# Nanobody replacements against a Vibrio cupin domain-containing protein

The target is a cupin domain-containing protein from Vibrio, possibly a single domain of it.

Target sequence: MLTDEFLHNLEQADLRESYEGIRYASFDFGGGFTQGYMLFEPQKVLPKFSFHQSISLLILEGHAELTIDQHNHLLRASDLYVIPADKVFSLENVSGKYRLKILLTSEQPIDFGIRWIH

Starting nanobody binder, numbered sequentially along the chain: QVQLVESGGGLVQAGGSLRLSCAASGFTSSDIIHWWYRQAPGKEREWVAAINLIGSSAWYADSVKGRFTISRDNAKNTVYLQMNSLKPEDTAVYYCNVHGWNENGRFDDYWGQGTQVTVSA

Co-folded model of the target and the binder:
């Protein structure tokens, strides 16, 4: 295993738009799980979703409102939230000025219509 | 330079009310969320409430919903926490916090010194 092959810089990722103002890149390390990097422009909303797998959200930068099970959570850098499989959620960048940066982790690829980065 | 000063803490009987203030100065960013946290002896610090800069959105921890109200007076650059129906479990040091950009374009946390709230049975 070579260190250079596994070094990634999120700020240099080739992001693709999954929704208006929301971009995504994924990293496949061959270990049976996928990590993704999401970037939300100010005030952009990922509309209600559910997945058949659990998704871990780690806030890297910014402020996010997570709505799940009729509860609103205000998340900030270093907050980690695990969305259980089949739970309906939505995410909003609540900043009028700054981007929201999120690291996702899942056992299966997350398909938002994003081309995978090879 | 950002400064946050809390006031309004004190001793109150269960069922009573207090209003905390957080006076802020020195911000250059227009996109700031103000936060209240609290820490009881021997416990981890926990989030209580938050409000955005213009006061259009407010968020509350489940343990205080319906009892506490966060508000903002932009003319005084001050955030308030109105605490009603107080319980002994609300006894803690209450801290205000702001997450904002410094002059170098980095996010910094700014914390006040805290104000003690004691709720007696």
């Amino acid at each position: 295993m070579l260190t250079d092959e596994f070094l990634h810089n999120l700020e240099q990722a080739d992001l693709r738009e999954s929704y208006e103002g929301i971009r995504y890149a994924s990293f496949d390390f061959g270990g049976g799980f996928t990590q993704g990097y999401m970037l939300f422009e100010p005030q952009k909303v990922l509309p209600k979703f559910s997945f058949h797998q659990s998704i871990s959200l780690l806030i890297l930068e910014g402020h996010a409102e997570l709505t799940i099970d009729q509860h609103n959570h205000l998340l900030r850098a270093s907050d980690l939230y695990v969305i259980p499989a089949d739970k309906v959620f939505s995410l909003e960048n609540v900043s009028g000025k700054y981007r929201l940066k999120i690291l996702l982790t899942s056992e299966q690829p997350i398909d938002f219509g994003i081309r995978w980065i090879h | 330079q950002v400064q946050l000063v809390e006031s309004g803490g004190g001793l109150v009987q269960a069922g009573g009310s207090l209003r905390l203030s957080c006076a802020a100065s020195g911000f250059t960013s227009s996109d700031i969320i103000h936060w209240w946290y609290r820490q009881a002896p021997g416990k981890e610090r926990e989030w209580v409430a938050a409000i955005n800069l213009i006061g259009s959105s407010a968020w509350y921890a489940d343990s205080v919903k319906g009892r506490f109200t966060i508000s903002r007076d932009n003319a005084k650059n001050t955030v308030y926490l109105q605490m009603n129906s107080l319980k002994p479990e609300d006894t803690a040091v209450y801290y205000c916090n702001v997450h904002g950009w410094n002059e170098n374009g980095r996010f910094d946390d700014y914390w006040g010194q805290g104000t003690q709230v004691t709720v007696s049975a």

All structures and binding changes here are computed predictions, and none is confirmed by measurement.

## Trial 1: Tyrosine in place of Trp59

Binder Trp59, in CDR2, hydrogen-bonds to target Glu65 and rests against both it and Leu74. What does a smaller aromatic ring do here?

Result: The replacement is predicted to be harmful, and the starting sequence remains the working design. No reliable pose emerges, but tryptophan's broader ring may cover this patch better.

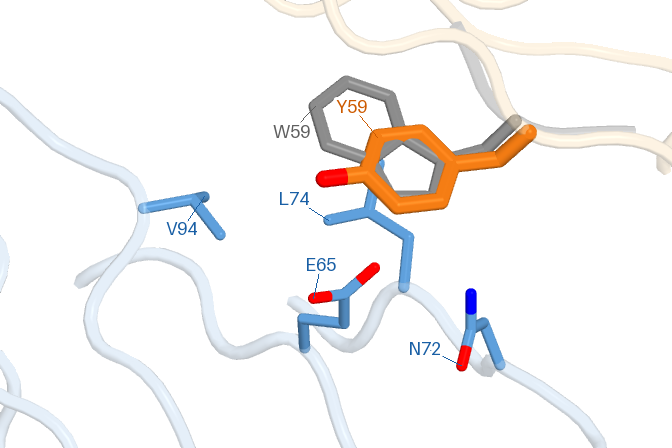
Tyrosine (orange) in place of binder Trp59 (gray), with target Glu65, Leu74 and Val94 (blue). These views use one predicted model apiece and draw its polar contacts as dashes; only those that persist from model to model count as bonds in the text.

## Trial 2: Tryptophan in place of Phe107, arginine in place of Asp109

In the binder's CDR3, Phe107 lies against target Glu61 and Gly62, while Asp109 forms a salt bridge with target Arg76. How does a larger ring fare alongside a reversed charge?

Result: A large predicted loss, so neither is kept. The complex cannot be modelled confidently. Repulsion between the new arginine and target Arg76 is plausible, though the tryptophan may contribute.

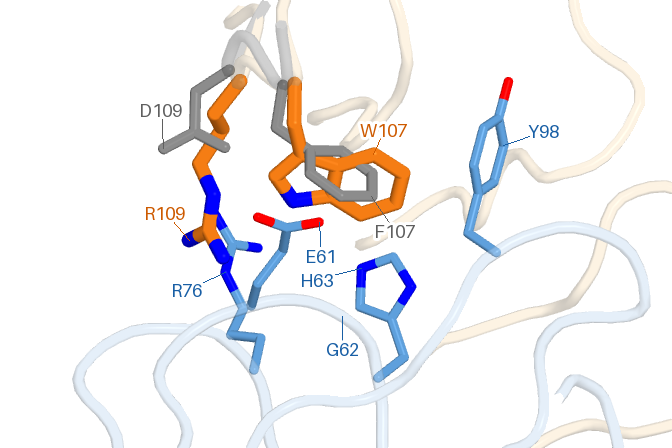
Tryptophan and arginine in place of binder Phe107 and Asp109, overlaid on the earlier pose near target Glu61, Gly62 and Arg76.

## Trial 3: Lysine in place of Asp31, asparagine in place of Trp101

Binder Asp31, in CDR1, hydrogen-bonds to a target loop at Ser95 and the backbone of Gly96 and Lys97. Both it and binder Trp101 touch target Tyr98. What follows from changing the two?

Result: The pair is predicted to be very harmful and is dropped. With no dependable pose, one can only infer that lysine suits the loop's hydrogen-bond donors poorly, or that aromatic packing is missed.

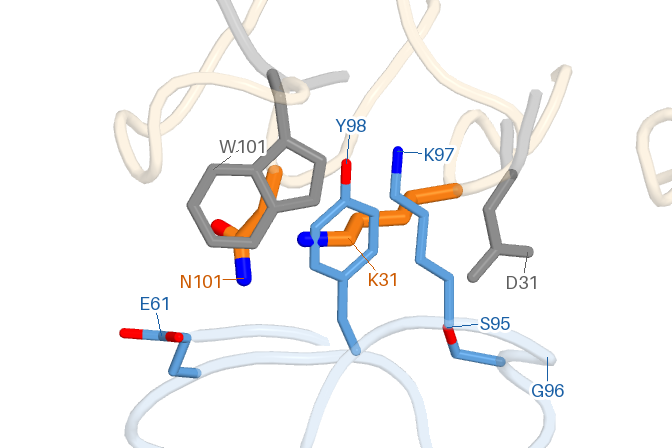
Lysine and asparagine in place of binder Asp31 and Trp101, overlaid on the earlier pose near target Ser95, Lys97 and Tyr98.

## Trial 4: Arginine in place of Asp31 and Trp59, leucine in place of Ile33 and Phe107

Binder Asp31 holds the target's Ser95 loop, Ile33 meets target His63 and Leu74, Trp59 bonds to target Glu65, and Phe107 touches target Glu61. What happens when all three CDRs change?

Result: The predicted loss is large, and the working design stands. The binder's placement is uncertain, and no single replacement can be blamed.

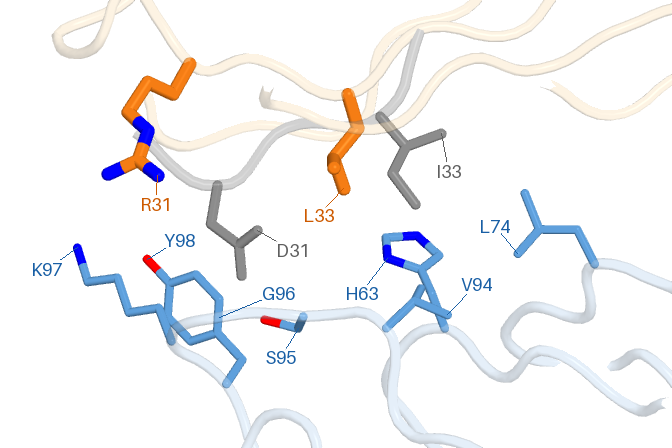
Arginine and leucine in place of binder Asp31 and Ile33, overlaid on the earlier pose near target His63, Leu74 and Ser95.

## Trial 5: Aspartate in place of His99

Binder His99, in CDR3, touches and hydrogen-bonds to target His63. How does a short acidic side chain compare?

Result: A predicted gain, and Asp99 joins the working design. It keeps both interactions with target His63 and adds packing and a salt bridge with target Arg76. That charge pairing probably outweighs the packing lost between binder Trp35 and target His63, and between binder Phe107 and target Glu61.

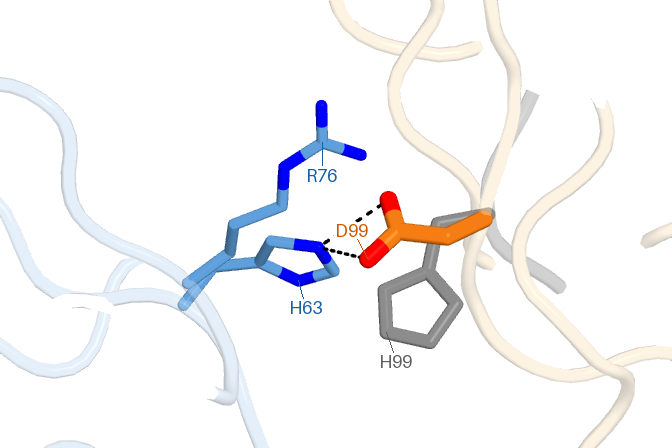
Aspartate in place of binder His99, with target His63 and Arg76.

## Trial 6: Tyrosine in place of Asn97 and Trp101

Binder Asn97 hydrogen-bonds to target Arg76, and binder Trp101 now covers target Glu61, Gly62, His63 and Tyr98. What do two tyrosines do in CDR3?

Result: Together they bring a large predicted loss and are set aside. Both preserve their contacts, with Tyr97 also leaning on target Arg76 and Tyr101 bonding to the backbone of target Gly62. However, binder framework residue Tyr37 loses its packing against Arg76. Crowding there is possible, but the contacts hardly explain so large a loss.

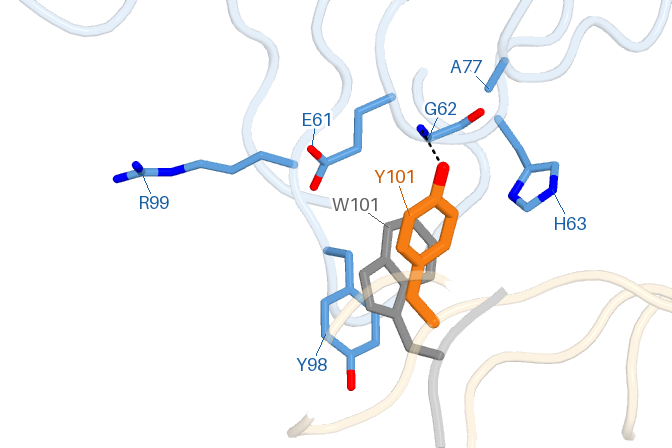
Tyrosine in place of binder Trp101, with target Glu61, Gly62, His63 and Tyr98.

## Trial 7: Phenylalanine, glutamine, proline and arginine in place of Asp31, Ala50, Asn97 and Gly100

Binder Asp31 and Asn97 hydrogen-bond to target Ser95 and Arg76, respectively, while binder Ala50 and Gly100 graze target Leu74 and His63. How does this combination fare?

Result: It is predicted to be very harmful, yields no trustworthy pose and is discarded. Phenylalanine and proline cannot make those side-chain hydrogen bonds, and proline may distort the backbone, but the causes are inseparable.

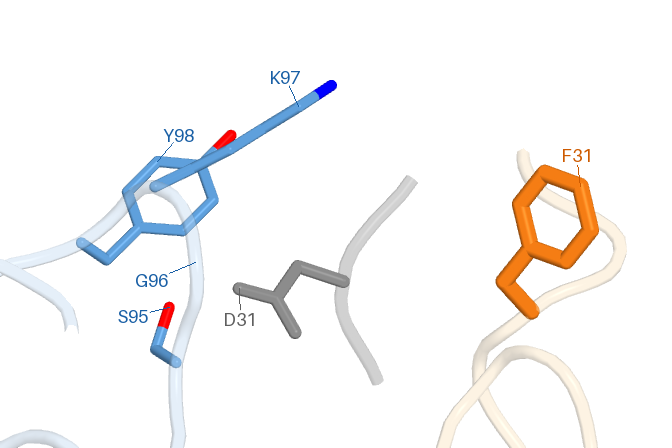
Phenylalanine in place of binder Asp31, overlaid on the earlier pose near target Ser95 and Tyr98.

## Trial 8: Glycine in place of Asp31

Binder Asp31 bonds to target Ser95 and sits against Tyr98. What if its side chain is simply removed?

Result: This alone causes a large predicted loss, so Asp31 stays. The pose is unresolved. The carboxylate probably anchors CDR1 to the target loop, and glycine may also loosen the backbone.

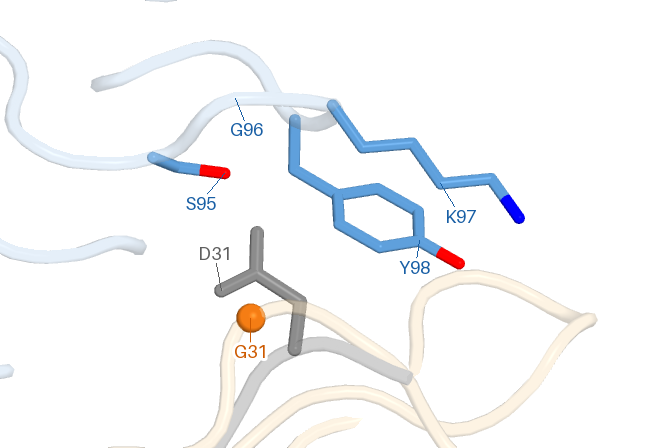
Glycine in place of binder Asp31, with target Ser95, Gly96, Lys97 and Tyr98.

## Trial 9: Aspartate, leucine, isoleucine and phenylalanine in place of Trp35, Ala50, Trp59 and Trp101

Binder Trp35, Trp59 and, marginally, Ala50 meet target Leu74. Trp35 also touches target Arg76, and Trp101 spans target Glu61 to His63 and Tyr98. What comes of reshaping these surfaces?

Result: A large predicted loss, without a credible pose, leaves the working design unchanged. Removing three broad rings and putting a charge beside hydrophobic target Leu74 could both contribute.

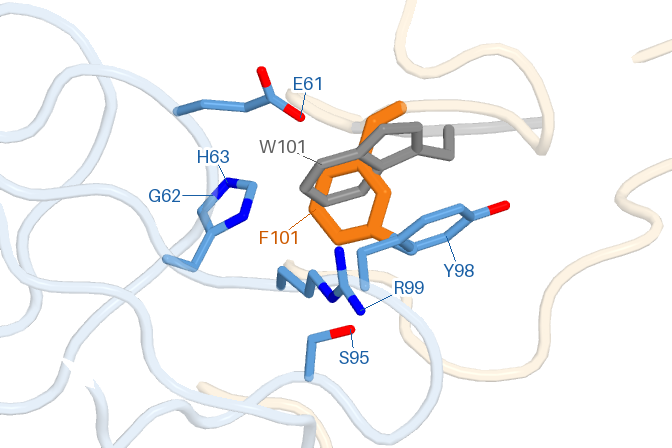
Phenylalanine in place of binder Trp101, with target Glu61, His63 and Tyr98.

## Trial 10: Valine, leucine, phenylalanine and glutamate in place of Ser30, Asp31, Ile33 and Arg106

Binder Asp31 bonds to target Ser95, and Ile33 touches target His63. Binder Ser30 skims target Lys97 and Tyr98, as Arg106 does target Glu61 and Ala77. What do a more hydrophobic CDR1 and a CDR3 charge reversal bring?

Result: The set is predicted to be very harmful and is rejected. Binder Phe33 reaches target His63 and Val94, but the other three new residues make no lasting contact. Extra packing may not compensate for the missing Ser95 bond.

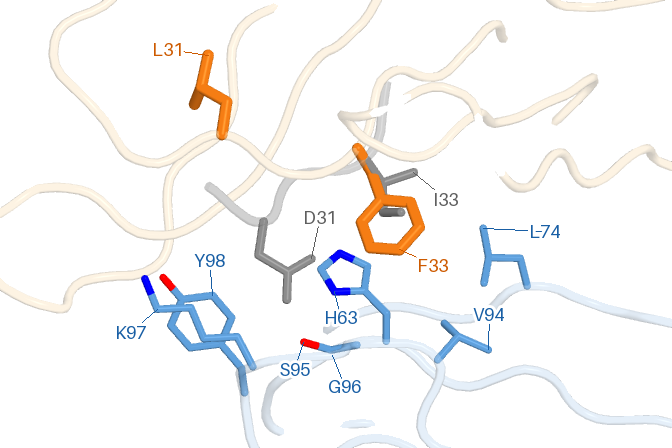
Phenylalanine and leucine in place of binder Ile33 and Asp31, with target His63, Val94 and Ser95.

## Trial 11: Alanine in place of Gly100

Binder Gly100, in CDR3, only brushes target His63. What does one added methyl group do?

Result: A predicted loss, so glycine remains. Alanine makes no stable contact, and binder Trp101 loses target Gly62, although binder Asp31 regains bonds to the target loop's backbone. The contacts give no clear explanation; CDR3 may need a shape that glycine adopts more easily.

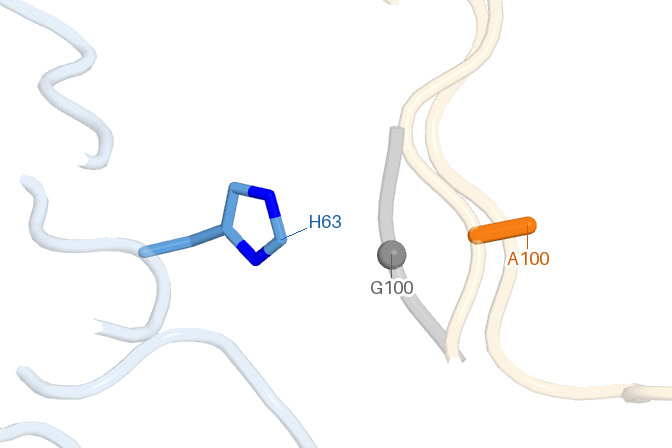
Alanine in place of binder Gly100, with target His63.

## Trial 12: Aspartate in place of Trp59

Binder Trp59 bonds to target Glu65 and lies across it, Leu74 and Val94. How does a small acid fare here?

Result: Aspartate is predicted to be very harmful and is not retained. No convincing pose is found, but it would likely repel target Glu65 and leave the hydrophobic patch uncovered.

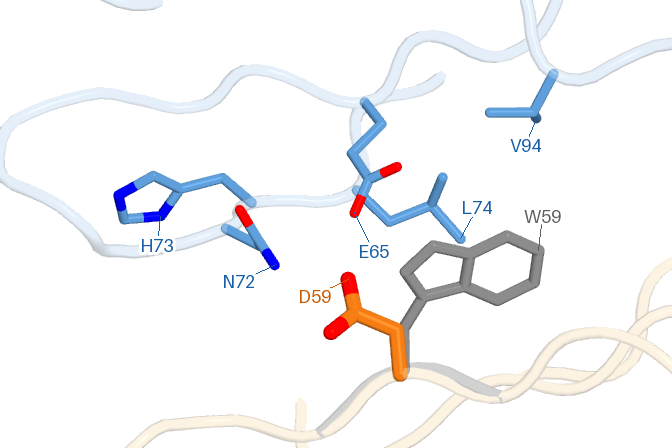
Aspartate in place of binder Trp59, overlaid on the earlier pose near target Glu65, Leu74 and Val94.

## Trial 13: Glutamate in place of Asp31

Binder Asp31 contacts target Ser95 and Tyr98. What happens when the same charge sits one carbon farther out?

Result: The replacement is predicted to be harmless but offers no clear gain, so the working design keeps aspartate. Glutamate preserves the hydrogen bond to target Ser95 and touches Lys97 and Tyr98, suggesting that either carboxylate can serve.

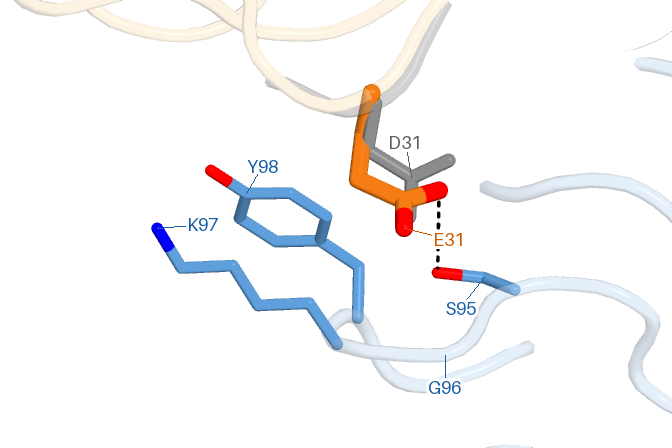
Glutamate in place of binder Asp31, with target Ser95, Lys97 and Tyr98.

## Trial 14: Arginine in place of Ser57, tyrosine in place of Trp101

Binder Ser57, in CDR2, has no regular partner, while Trp101 covers target Glu61, Gly62, His63 and Tyr98. What do a long basic side chain and a smaller ring do together?

Result: They give a predicted gain, and both enter the working design. Arg57 forms salt bridges with target Glu65 and Glu92. Tyr101 retains the packing and hydrogen-bonds to the backbone of target Gly62. Either could account for the gain. Tyrosine's presence here also suggests that binder Tyr97 is the liability in trial 6.

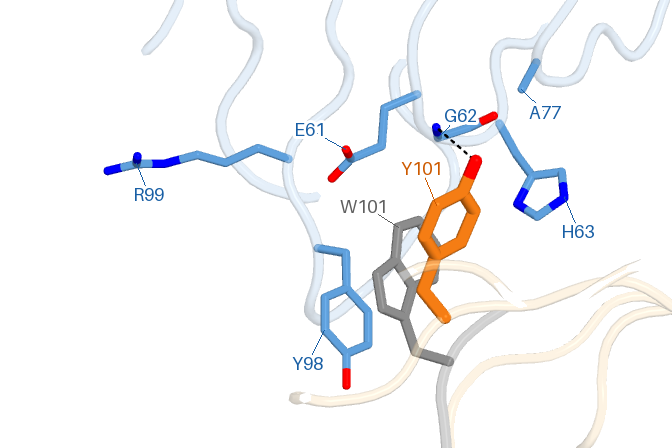
Tyrosine in place of binder Trp101, with target Glu61, Gly62, His63 and Tyr98.

## Trial 15: Glutamate in place of Asp99, tryptophan in place of Tyr101

Binder Asp99 bonds to target His63 and pairs with Arg76, while Tyr101 bonds to target Gly62. How do larger side chains compare?

Result: The pair is predicted to be harmful and is not adopted. Glu99 keeps the His63 bond but lacks the salt bridge, and Trp101 touches only target Glu61 and Tyr98. Either missing polar interaction could matter.

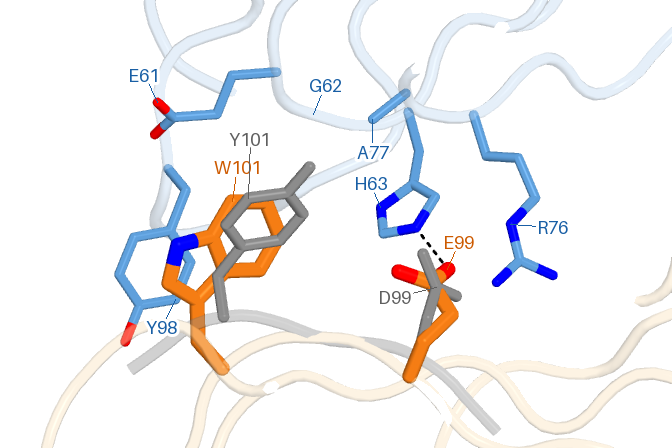
Tryptophan and glutamate in place of binder Tyr101 and Asp99, with target Gly62, His63 and Arg76.

## Trial 16: Serine in place of Ile32 and Leu53, threonine in place of Ile54, tyrosine in place of Phe107

None of these binder residues consistently touches the target in the working design. What does making them more polar do?

Result: The set is predicted to be helpful, and all four carry forward. Only Tyr107 reaches the target, grazing its Arg76 and Ala77. Binder Asp31 regains bonds to the backbone of target Gly96 and Lys97, while binder Tyr101 and Arg106 lose some packing. Direct contacts do not explain the gain; the loops may settle differently.

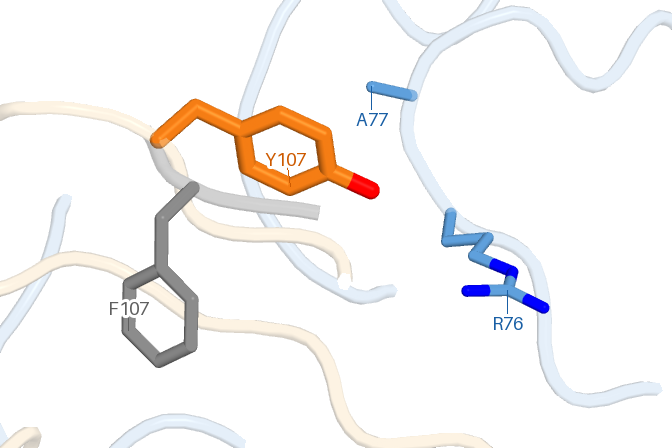
Tyrosine in place of binder Phe107, with target Arg76 and Ala77.

## Trial 17: Arginine, glutamate, glutamine and tyrosine in place of Ser30, Asp31, Tyr101 and Asn102

Binder Ser30 now bonds to target Lys97, Asp31 to the target's Ser95 loop, and Tyr101 to target Gly62. Binder Asn102 has no steady partner. How do these replacements fare?

Result: The predicted loss is large, and none is kept. Arg30 makes no lasting contact, and Glu31 packs without hydrogen bonds. Gln101 engages only target Tyr98, which Tyr102 brushes. The lost hydrogen bonds probably matter, though glutamate alone is tolerated in trial 13.

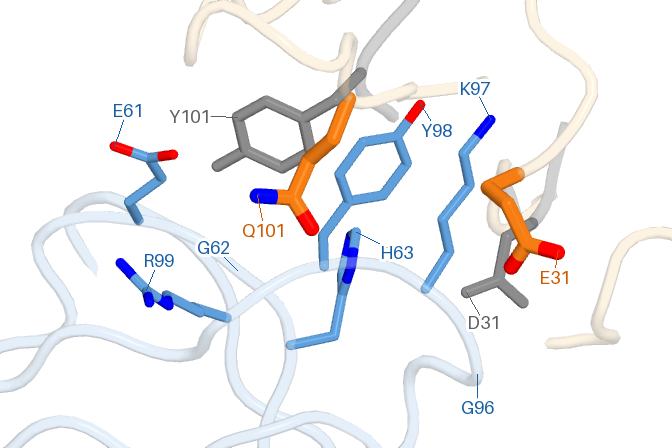
Glutamate and glutamine in place of binder Asp31 and Tyr101, with target Gly62, Lys97 and Tyr98.

## Trial 18: Asparagine in place of Asp99, tryptophan in place of Tyr101

Binder Asp99 links target His63 and Arg76, and Tyr101 bonds to target Gly62. What follows from a neutral amide and a larger ring?

Result: A predicted loss, so the working design holds. Asn99 still bonds to target His63 but cannot form the salt bridge. Trp101 keeps the packing without the Gly62 bond. As in trial 15, both interactions vanish together, so their shares are unknown.

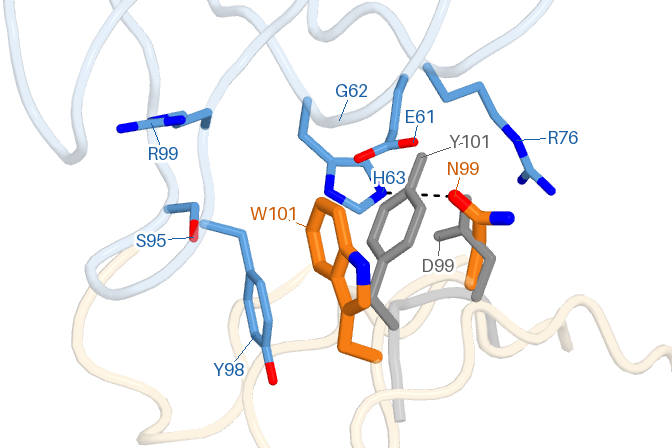
Tryptophan and asparagine in place of binder Tyr101 and Asp99, with target Gly62, His63 and Arg76.

## Trial 19: Asparagine in place of Ser30, tyrosine in place of Trp59, valine in place of Asn97 and Asp109

Binder Ser30 bonds to target Lys97 and Trp59 to target Glu65, while binder Asn97 and Asp109 both engage target Arg76. What is the combined effect?

Result: These replacements are predicted to be very harmful and are left out. Tyr59 keeps the Glu65 bond but misses target Val94. Asn30 and Val97 lack stable contacts, and Val109 scarcely reaches Arg76. Stripping polar partners from that arginine is a likely contributor.

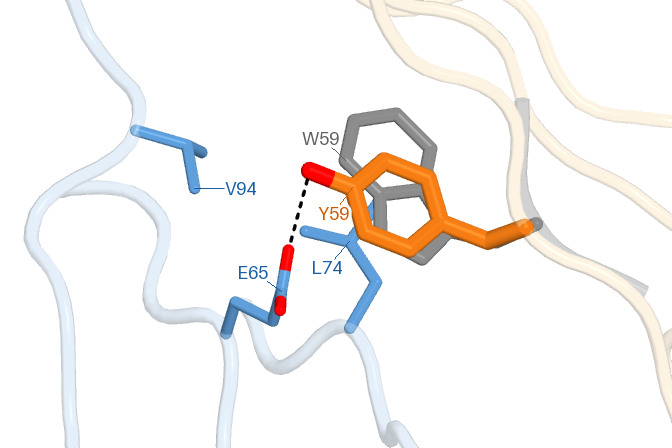
Tyrosine in place of binder Trp59, with target Glu65, Leu74 and Val94.

## What the predictions favor

The best design comes from trial 16, with a confidently modelled interface and a large predicted gain over the start. Its new residues are Ser32, Ser53, Thr54, Arg57, Asp99, Tyr101 and Tyr107.

Final sequence: QVQLVESGGGLVQAGGSLRLSCAASGFTSSDSIHWWYRQAPGKEREWVAAINSTGSRAWYADSVKGRFTISRDNAKNTVYLQMNSLKPEDTAVYYCNVDGYNENGRYDDYWGQGTQVTVSA

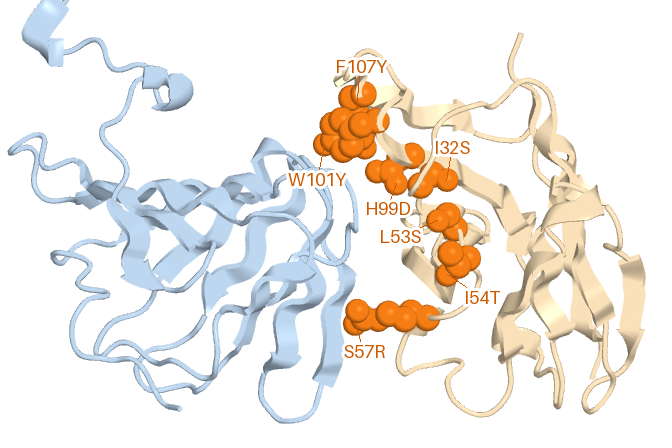
The final complex, with the target pale blue, the binder pale orange and side chains that differ from the start as orange spheres.

The predictions favor surrounding target Arg76 with polar partners: salt bridges from binder Asp99 and Asp109, and hydrogen bonds from binder Tyr37 and Asn97. Asp99, which also bonds to target His63, is the only replacement with a predicted gain on its own. The target loop from Ser95 to Tyr98 is best met by an acid at binder position 31, with Ser30 alongside.

Broad rings at binder Trp35 and Trp59 cover target Leu74, while binder Ile33 rests on target His63. Binder Arg57, facing target Glu65 and Glu92, and binder Tyr101, bonding to target Gly62, are favored as a pair. More polar residues at binder positions 32, 53, 54 and 107 are favored as a group.

In the binder, the predictions argue against removing the acid at 31, shrinking Trp59 or adding a side chain at Gly100. Less directly, through combined replacements, they also disfavor bulky, nonpolar or positive substitutes for the polar partners of target Arg76.